Side-chain replacements in a minibinder against a Roseateles DUF4265 protein

The target is a DUF4265 domain-containing protein from unclassified Roseateles.

Target sequence, possibly one domain of the protein: MAVWQFDVQLFQVSLDVPLPSGTRGEAWRLLPARFGANVALVDGWIAFGDEAGNRVDLVELEHDECELHARFDARSSDLEDFVARVCELAIQLGCQFYCDELSETIAPVPAALKHALQRSVAWRYALDPGSFLSGL

Starting minibinder sequence: SRREIYRRLLSLKDKKEQLDEFIDTFAKKKIKKGKSEKIVKEVIEEAKIRAEEILENEDFDFDELKKFVKWLKELFKEAN

Predicted starting complex, target first:
């Protein structure tokens, strides 16, 4: 993970429980429609959206199980739109977010997700990369 | 597991892009302060070689990132 990246995982019950059977098929329907072109980063790990920027990753597991991860590039100019689209996806799938960096569960509400992003290292970096690097 | 191996491989790609960005940031500052682009390009190449070595031989965490950035500061400072 790069310093300008902010990652959340979509989950329903708990992080230890894979998303329900059938979610992988629904993700293949929803992700192209909402986030556009896809690329396999590696076998069974598919990025939808901007591979180098704002994207949603589908991780295909055994037995029709999967994980969903959203990656925010704090340098990007379309963060508010991407926050909204990720929240819409989460609501559609009955998910909320977990951010490992903050050790927080985040409701699928744009204001809540944006607030978490604004508390991240990625946000601080993107505000002024030169000052960030100087302060290391 | 295969998932964990893939996570580590993808993380390595992200870390390489990060180090390249940091090198570019310091280089742009030196050029903006009027240093020769030719000299700065030579320093960039040295920094990129070191970045590849670090990513090849170490588990790159935040402490290693701080060490690399500190070294970059000195490297570009000496390019005066």
């Amino acid at each position: 993970m790069a310093v300008w990246q902010f990652d959340v995982q979509l989950f329903q019950v708990s992080l230890d429980v894979p998303l329900p059977s059938g979610t992988r098929g629904e993700a293949w329907r929803l992700l192209p429609a909402r986030f556009g072109a896809n690329v396999a980063l590696v076998d069974g790990w598919i990025a939808f959206g901007d591979e180098a920027g704002n994207r949603v990753d589908l991780v295909e597991l055994e037995h029709d199980e999967c994980e969903l991860h959203a990656r925010f590039d704090a340098r990007s100019s379309d963060l508010e739109d991407f926050v909204a689209r990720v929240c819409e996806l989460a609501i559609q799938l009955g998910c909320q977010f977990y951010c490992d960096e903050l050790s927080e569960t985040i409701a699928p509400v744009p204001a809540a997700l944006k607030h978490a992003l604004q508390r991240s290292v990625a946000w601080r970096y993107a505000l002024d990369p030169g000052s960030f690097l100087s302060g290391l | 597991s295969r998932r964990e191996i893939y996570r580590r491989l993808l993380s390595l790609k992200d870390k390489k892009e990060q180090l390249d960005e940091f090198i570019d940031t310091f280089a742009k500052k030196k050029i903006k302060k009027g240093k020769s682009e030719k000299i700065v390009k030579e320093v960039i190449e040295e920094a990129k070689i070191r970045a590849e070595e670090i990513l090849e031989n170490e588990d790159f965490d935040f402490d290693e990132l701080k060490k690399f950035v500190k070294w970059l500061k000195e490297l570009f400072k000496e390019a005066n």

All structures and binding outcomes here are computed predictions, with no experiments behind them.

Step 1 makes Tyr6→Arg + Asp14→Glu in helix 1 of the starting binder, our initial reference. Tyr6 rests against target Val42, while Asp14 touches target Met1 and forms a salt bridge with target Arg71. Binding drops sharply, per the model. Arg6 keeps the Val42 contact and hydrogen-bonds to the backbone of target Asp43. Glu14 keeps the salt bridge and bonds to the Met1 backbone, as binder Ser11 loses its own bond there. These contacts do not explain so large a loss.

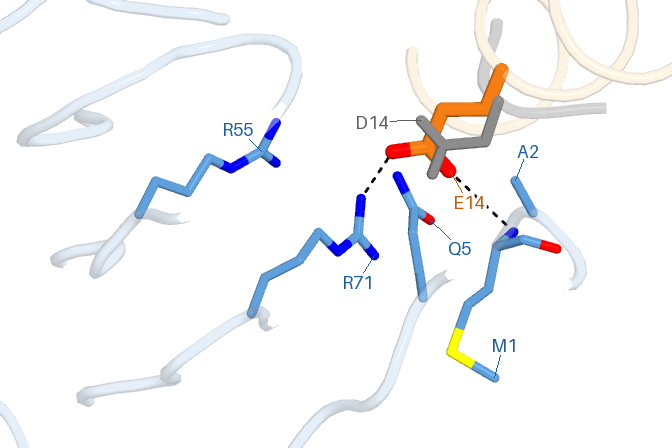
Asp14→Glu with target Met1, Ala2, Gln5, Arg55 and Arg71, the old side chain in gray, the new in orange and target residues in blue. Here and below, any dashes link polar atoms that lie close in one sampled model; the description keeps to bonds found in a majority of the models.

Step 2 tries Tyr6→Leu + Phe62→Tyr. Tyr6 lies on target Val42, and Phe62, in helix 3, grazes target Leu136. The complex is predicted to form less readily. Leu6 still meets Val42, and Tyr62 only brushes target Phe132 and Leu136. Leucine may cover the surface less well than a ring, though either replacement could be responsible.

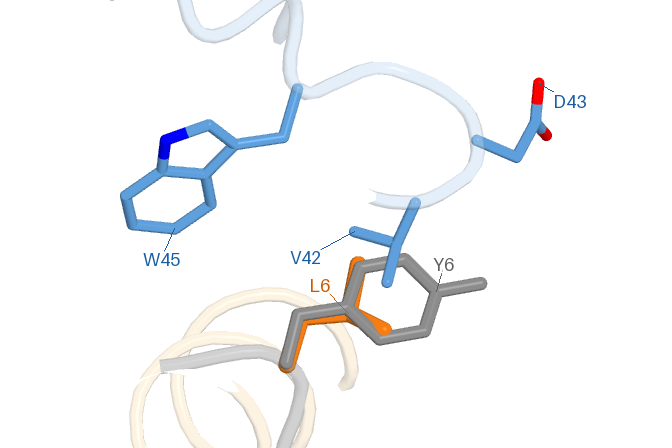
Tyr6→Leu with target Val42, Asp43 and Trp45.

Step 3 is Tyr6→Asp + Glu21→Lys. Tyr6 covers target Val42, while Glu21, further along helix 1, touches target Trp4, pairs with target Arg75 and hydrogen-bonds to target Tyr125. In this binder, the pair greatly reduces predicted binding, and no reliable bound arrangement emerges. Repulsion is a plausible cause, since Asp6 would lie near target Asp43 and Lys21 near Arg75.

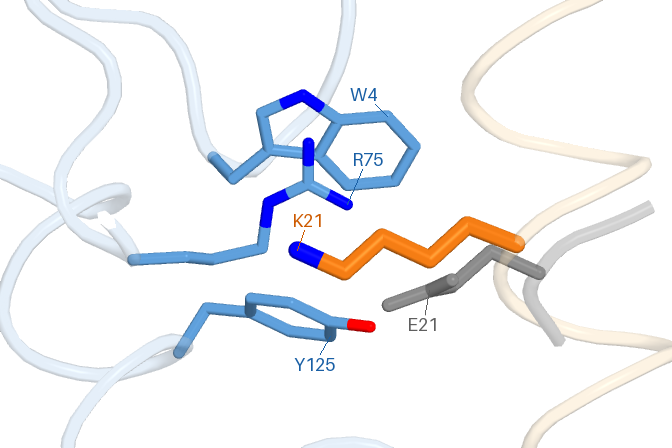
Glu21→Lys, laid onto the reference's pose, with target Trp4, Arg75 and Tyr125.

Step 4 introduces Leu10→Tyr + Asp14→Tyr. Leu10, in helix 1, nestles against target Leu41, Val42 and Trp45, and Asp14 pairs with target Arg71. Modelled binding falls steeply. Tyr10 retains only Leu41, and binder Arg7 loses Trp45. Tyr14 touches target Ala2 and Gln5 and hydrogen-bonds to target Arg55 and Arg71. The rings probably fit poorly, and neutral tyrosine cannot supply a salt bridge.

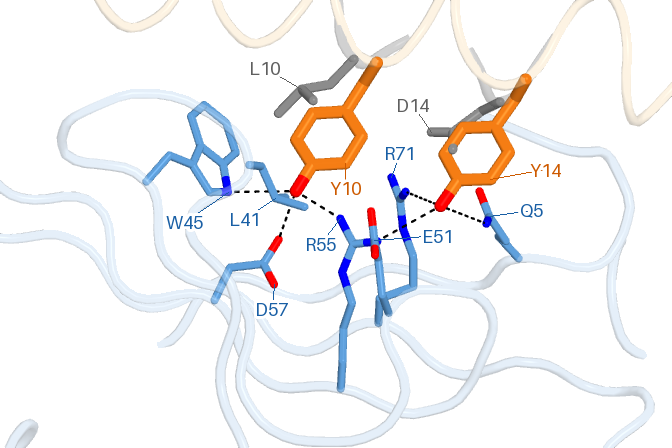
Leu10→Tyr + Asp14→Tyr with target Gln5, Leu41, Trp45, Glu51, Arg55, Asp57 and Arg71.

Step 5 makes Asp14→Arg + Glu17→Leu. Asp14 engages target Met1 and Arg71, while Glu17, a turn away, skims target Trp4. Upon these replacements, the complex is expected to form far less readily. The binder cannot be placed with confidence, possibly because a positive charge now faces Arg71.

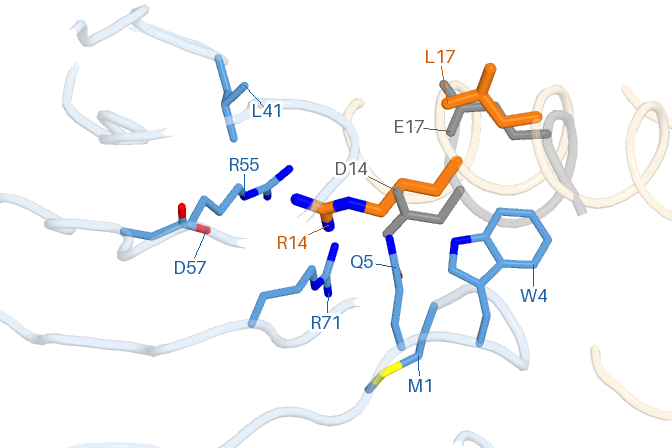
Asp14→Arg + Glu17→Leu with target Met1, Trp4, Gln5, Leu41, Arg55, Asp57 and Arg71.

Step 6 tries Lys13→Val + Phe22→Trp, both in helix 1. Lys13 forms a salt bridge with target Glu51, and Phe22 sits against target Val3, Tyr125 and Leu133. Together they strongly reduce computed binding. Val13 has no lasting partner, while Trp22 keeps the same neighbours. The cost may come from the lost bridge, crowding by the larger ring, or both.

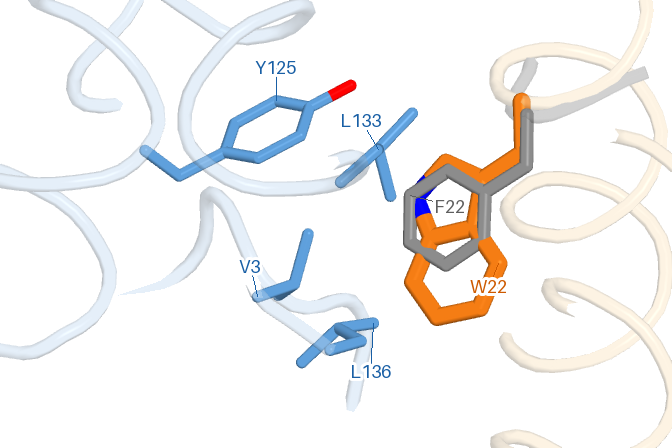
Phe22→Trp with target Val3, Tyr125, Leu133 and Leu136.

Step 7 is Tyr6→Lys + Glu17→Ile. Tyr6 contacts target Val42, and Glu17 hardly reaches target Trp4. Binding rises, per the model, and this design becomes the reference. Lys6 lies along target Val42 and Trp45 and hydrogen-bonds to the backbone of target Asp43, while Ile17 settles against Trp4. Binder Arg3 gains target Leu61, Asp14 takes over Ser11's bond to target Met1, and binder Glu21 loses its bridge to target Arg75. Lysine's hydrocarbon stem and polar tip seem to suit this mixed surface, as isoleucine suits an aromatic face, but their contributions cannot be separated.

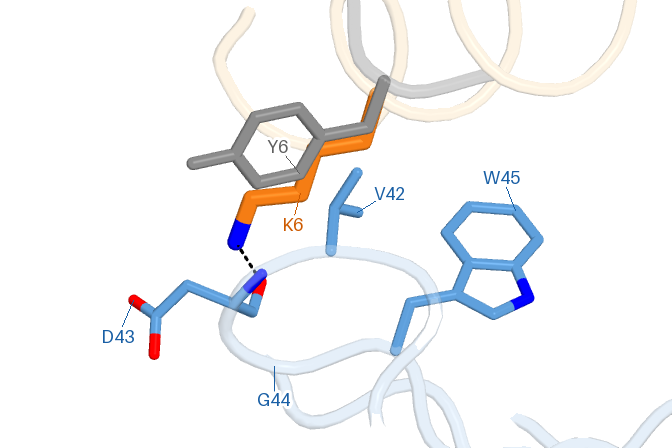
Tyr6→Lys with target Val42, Asp43, Gly44 and Trp45.

Step 8 introduces Ser11→Asp + Thr25→Val in helix 1. Ser11 now only brushes target Met1, and Thr25 leans on target Leu133. The complex is predicted to form about as readily, so neither replacement is kept. Asp11 bonds to the Met1 backbone and Val25 retains Leu133. Binder Glu21 engages target Arg75 and Tyr125, while binder Lys13 loses target Glu51. Gains and losses may cancel.

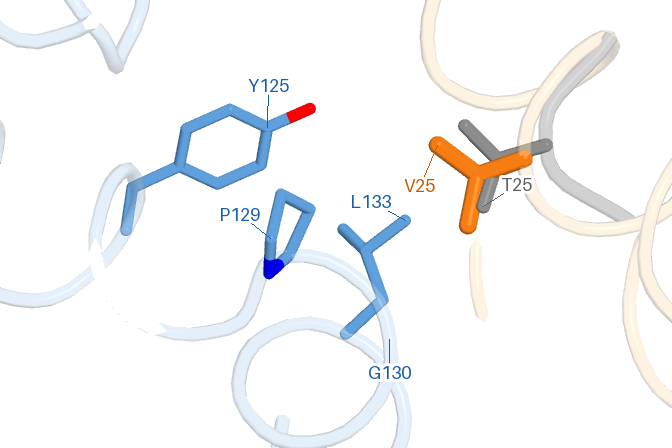
Thr25→Val with target Tyr125, Pro129, Gly130 and Leu133.

Step 9 makes Phe22→Tyr + Lys66→Ile. Phe22 meets target Val3, Tyr125 and Leu133, and Lys66, in helix 3, grazes target Leu136. In this binder, the pair greatly reduces expected binding. Tyr22 has the same partners as before, and Ile66 makes no persistent contact. The contacts offer little explanation, though both enlargements of residue 22 have accompanied large losses, suggesting limited room.

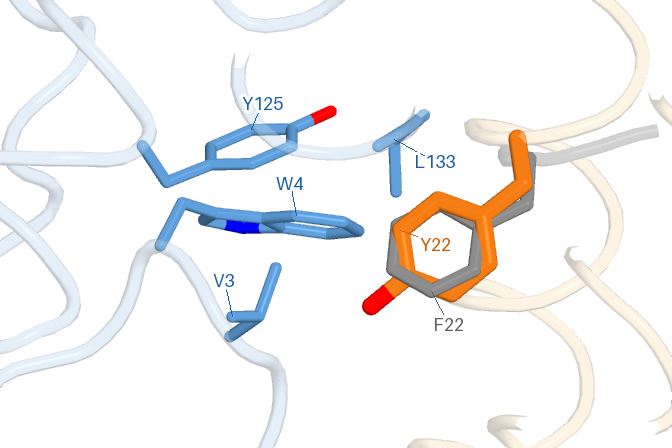
Phe22→Tyr with target Val3, Trp4, Tyr125 and Leu133.

Step 10 tries Ser11→Asp + Phe22→Val. Ser11 lightly touches target Met1, and Phe22 spans target Val3, Tyr125 and Leu133. Modelled binding rises, and both replacements join Lys6 and Ile17 in the reference. Asp11 hydrogen-bonds to the Met1 backbone. Val22 retains only Leu133, which binder Val69 releases, but binder Phe62 now presses against target Phe132 and Leu136, and binder Lys29 bonds to target Ser134. A smaller residue 22 may let helix 3 settle against the target's C-terminal end. Asp11 brought no net gain in step 8, but it had a different companion there, so the credit remains shared.

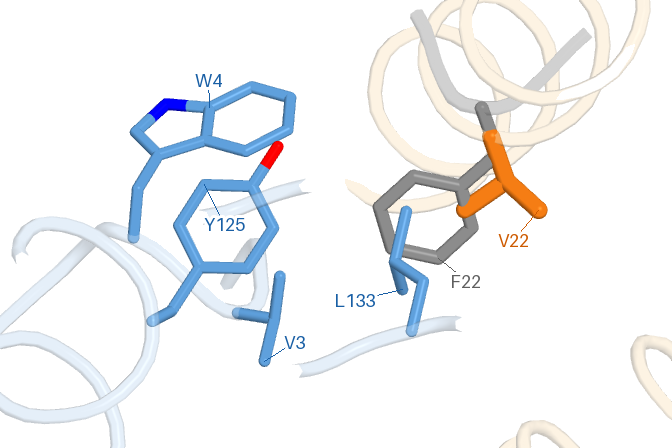
Phe22→Val with target Val3, Trp4, Tyr125 and Leu133.

Step 11 is Leu10→Val + Lys29→Gln. Leu10 occupies the patch of target Leu41, Val42 and Trp45, and Lys29, late in helix 1, bonds to target Ser134. The complex is expected to form less readily. Both new residues keep those partners, but binder Asp14 loses its hold on target Met1. The shorter valine may shift how the helix sits.

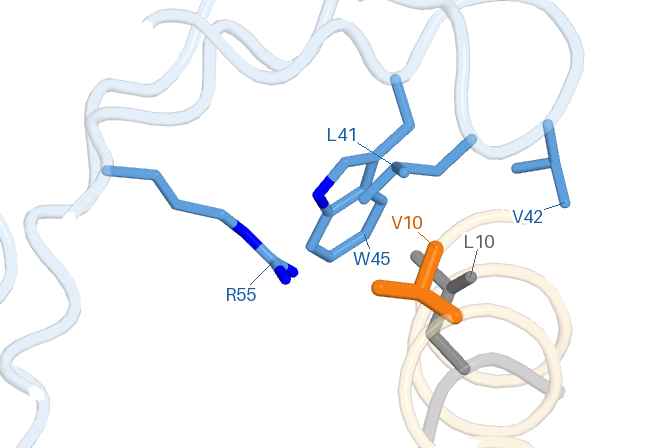
Leu10→Val with target Leu41, Val42, Trp45 and Arg55.

Step 12 combines Leu10→Val + Thr25→Val. Leu10 starts on the same hydrophobic patch, and Thr25 on target Leu133. The pair reduces predicted binding severely. Both valines preserve these contacts, and binder Leu9 and Lys73 gain target Val42 and the Leu136 backbone, respectively. Yet binder Asp14 again parts from target Met1, supporting the idea that a short residue 10 disturbs the next turn of the helix.

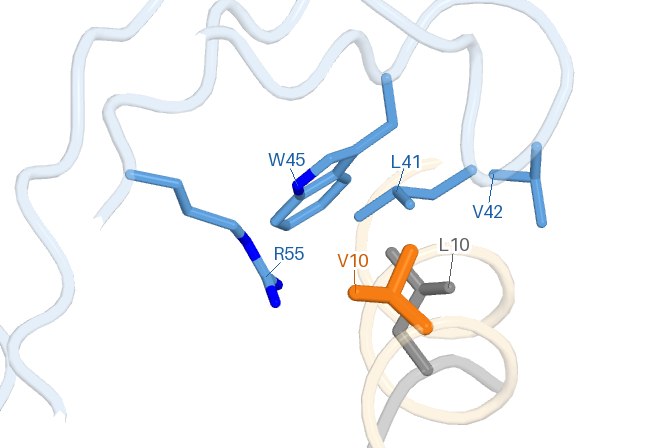
Leu10→Val beside target Leu41, Val42, Trp45 and Arg55.

Step 13 makes Arg3→Leu + Lys29→Gln. Arg3, early in helix 1, touches target Leu61 and pairs with target Glu67, while Lys29 bonds to target Ser134. Binding holds about steady, per the model, and the reference stays. Leu3 lies against target Trp45 and Leu61, and Gln29 only skims target Gly130 and Ser134. Binder Arg7 takes over the Glu67 salt bridge, which probably helps compensate.

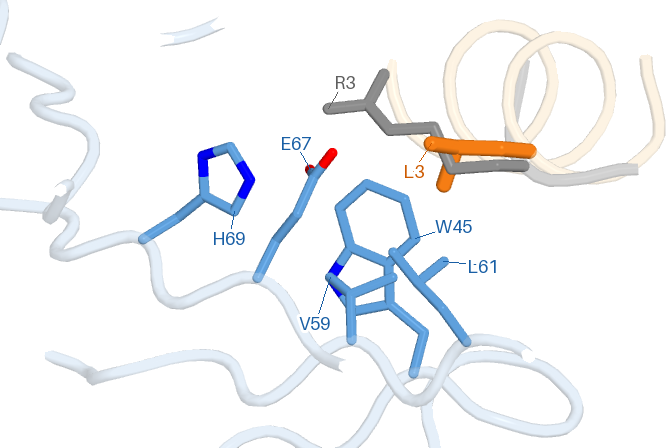
Arg3→Leu with target Trp45, Val59, Leu61, Glu67 and His69.

Step 14 tries Thr25→Val + Val43→Ala. Thr25 touches target Leu133, whereas Val43, in helix 2, has no regular target partner. Upon this change, the modelled complex forms less readily. Val25 keeps Leu133, Ala43 stays out of contact, and binder Glu21 even gains bonds to target Arg75 and Tyr125. The contacts leave the decline unexplained; losing threonine's hydroxyl or loosening the binder's own fold could contribute.

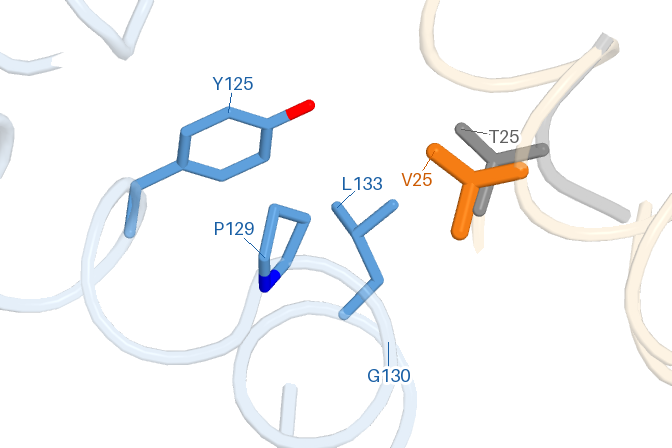
Thr25→Val beside target Tyr125, Pro129, Gly130 and Leu133.

Step 15 introduces Lys6→Leu + Asp14→Tyr. Lys6 engages target Val42, Asp43 and Trp45, and Asp14 holds target Met1 and Arg71. In this binder, the pair greatly reduces computed binding. Leu6 keeps only Val42, while Tyr14 turns toward target Gln5, Glu51, Ala52 and Arg55. These new partners apparently cannot make up for the lost salt bridge and the bonds to the Asp43 and Met1 backbones.

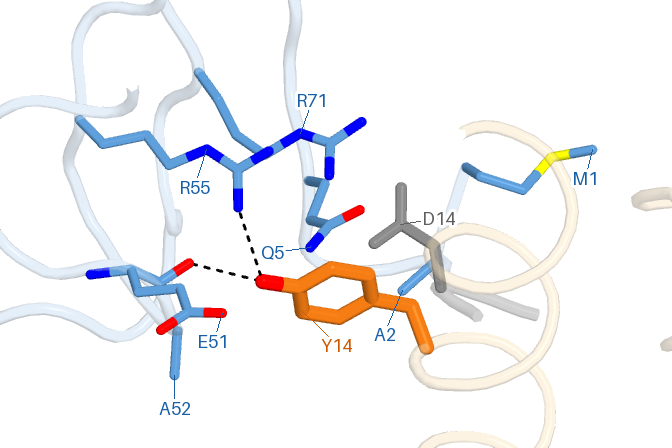
Asp14→Tyr with target Met1, Ala2, Gln5, Glu51, Ala52, Arg55 and Arg71.

Step 16 is Arg2→Ser + Leu10→Tyr. Arg2 forms a salt bridge with target Glu62, and Leu10 covers target Leu41, Val42 and Trp45. Predicted binding drops steeply. Ser2 finds no stable partner, and Tyr10 keeps Leu41 but trades the others for target Arg55. Binder Asp11 and Asp14 lose their bonds to target Met1. The ring probably displaces the helix, and the missing bridge may add to the cost.

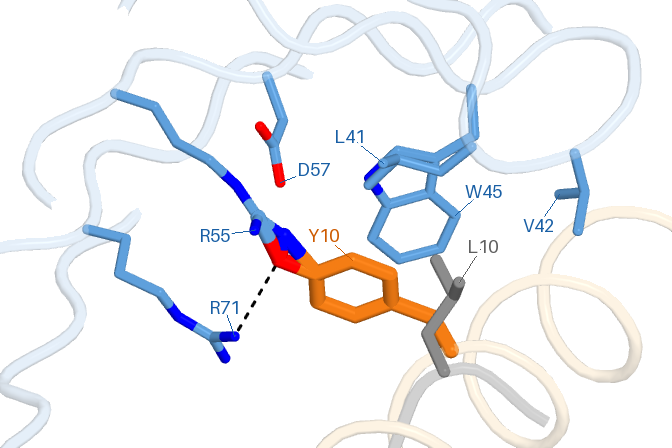
Leu10→Tyr with target Leu41, Val42, Trp45, Arg55, Asp57 and Arg71.

Step 17 makes Arg3→Glu + Leu10→Val. Arg3 meets target Leu61 and Glu67, and Leu10 sits on target Leu41, Val42 and Trp45. The complex is predicted to form far less readily. Glu3 retains only Leu61, and although Val10 keeps its neighbours, binder Asp14 loses its bond to target Met1. Unlike the leucine of step 13, Glu3 may repel Glu67, compounding a poorer fit at position 10.

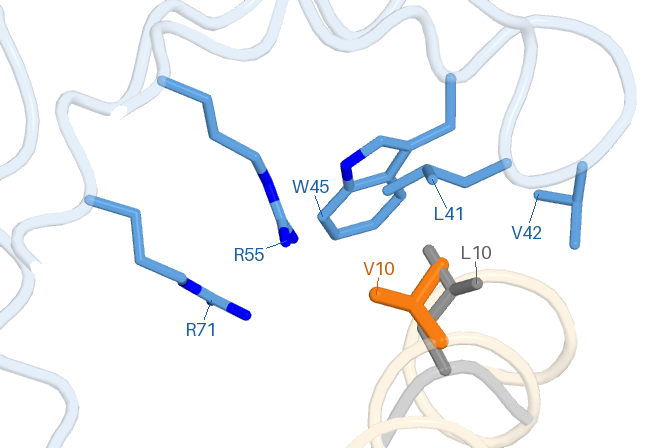
Leu10→Val with target Leu41, Val42, Trp45, Arg55 and Arg71.

Step 18 tries Leu10→Met + Leu65→Ile. Leu10 contacts target Leu41, Val42 and Trp45, and Leu65, in helix 3, contacts target Val3 and Leu136. The pair sharply reduces modelled binding. Met10 misses Val42, and Ile65 merely grazes Leu136. Binder Asp11 loses its bond to target Met1, and binder Lys66 leaves Leu136. Both replacements are hydrophobic, so shape is the likely difficulty.

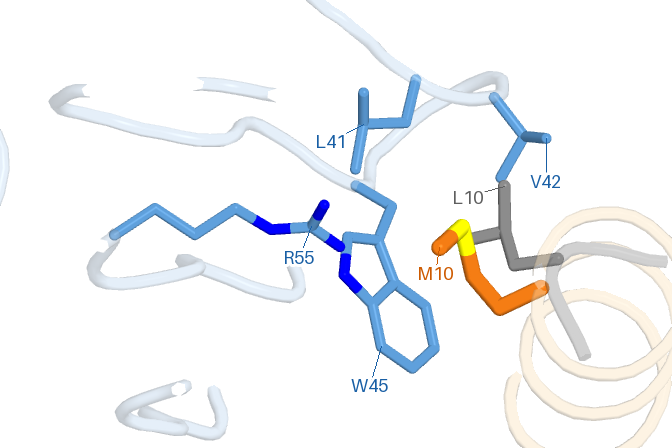
Leu10→Met with target Leu41, Val42, Trp45 and Arg55.

The best design overall is the reference from step 10, carrying Tyr6→Lys + Ser11→Asp + Glu17→Ile + Phe22→Val. It is predicted to bind far better than the starting design, with a confidently modelled interface.

Its sequence: SRREIKRRLLDLKDKKIQLDEVIDTFAKKKIKKGKSEKIVKEVIEEAKIRAEEILENEDFDFDELKKFVKWLKELFKEAN

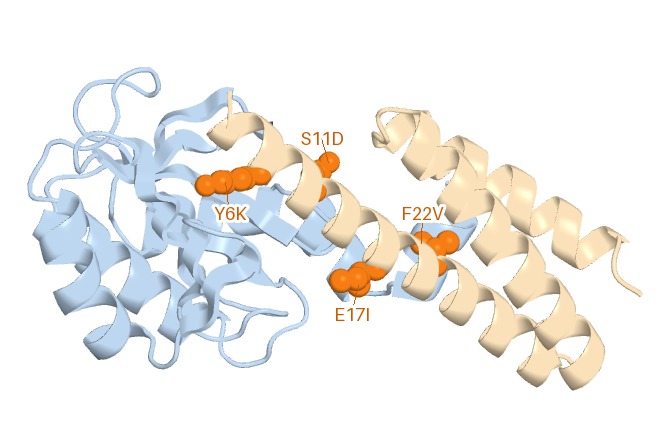
The whole final complex, with the target pale blue, the binder pale orange and side chains that differ from the start as orange spheres.

Against this target, the predictions favor a long first helix that mixes fitted hydrophobic contacts with polar anchors. They favor leucine at binder position 10, against target Leu41, Val42 and Trp45, and aspartate at 14, between target Met1 and Arg71. Lysine at 6 reaches both target Trp45 and the Asp43 backbone, aspartate at 11 bonds to target Met1, and isoleucine at 17 covers target Trp4. Binder Gln18, never varied, bonds to the backbone of target Val3. A small hydrophobic residue at 22 and threonine at 25 appear to suit target Leu133, while binder Phe62 and Leu65 bring helix 3 against target Leu136.

The predictions disfavor valine, methionine or tyrosine at binder position 10, glutamate, arginine or tyrosine at 14, larger rings at 22, and charges that face like charges on the target. Positions 3 and 29 seem more tolerant of neutral side chains. Since every replacement was tried with another, each of these preferences is an inference from paired changes.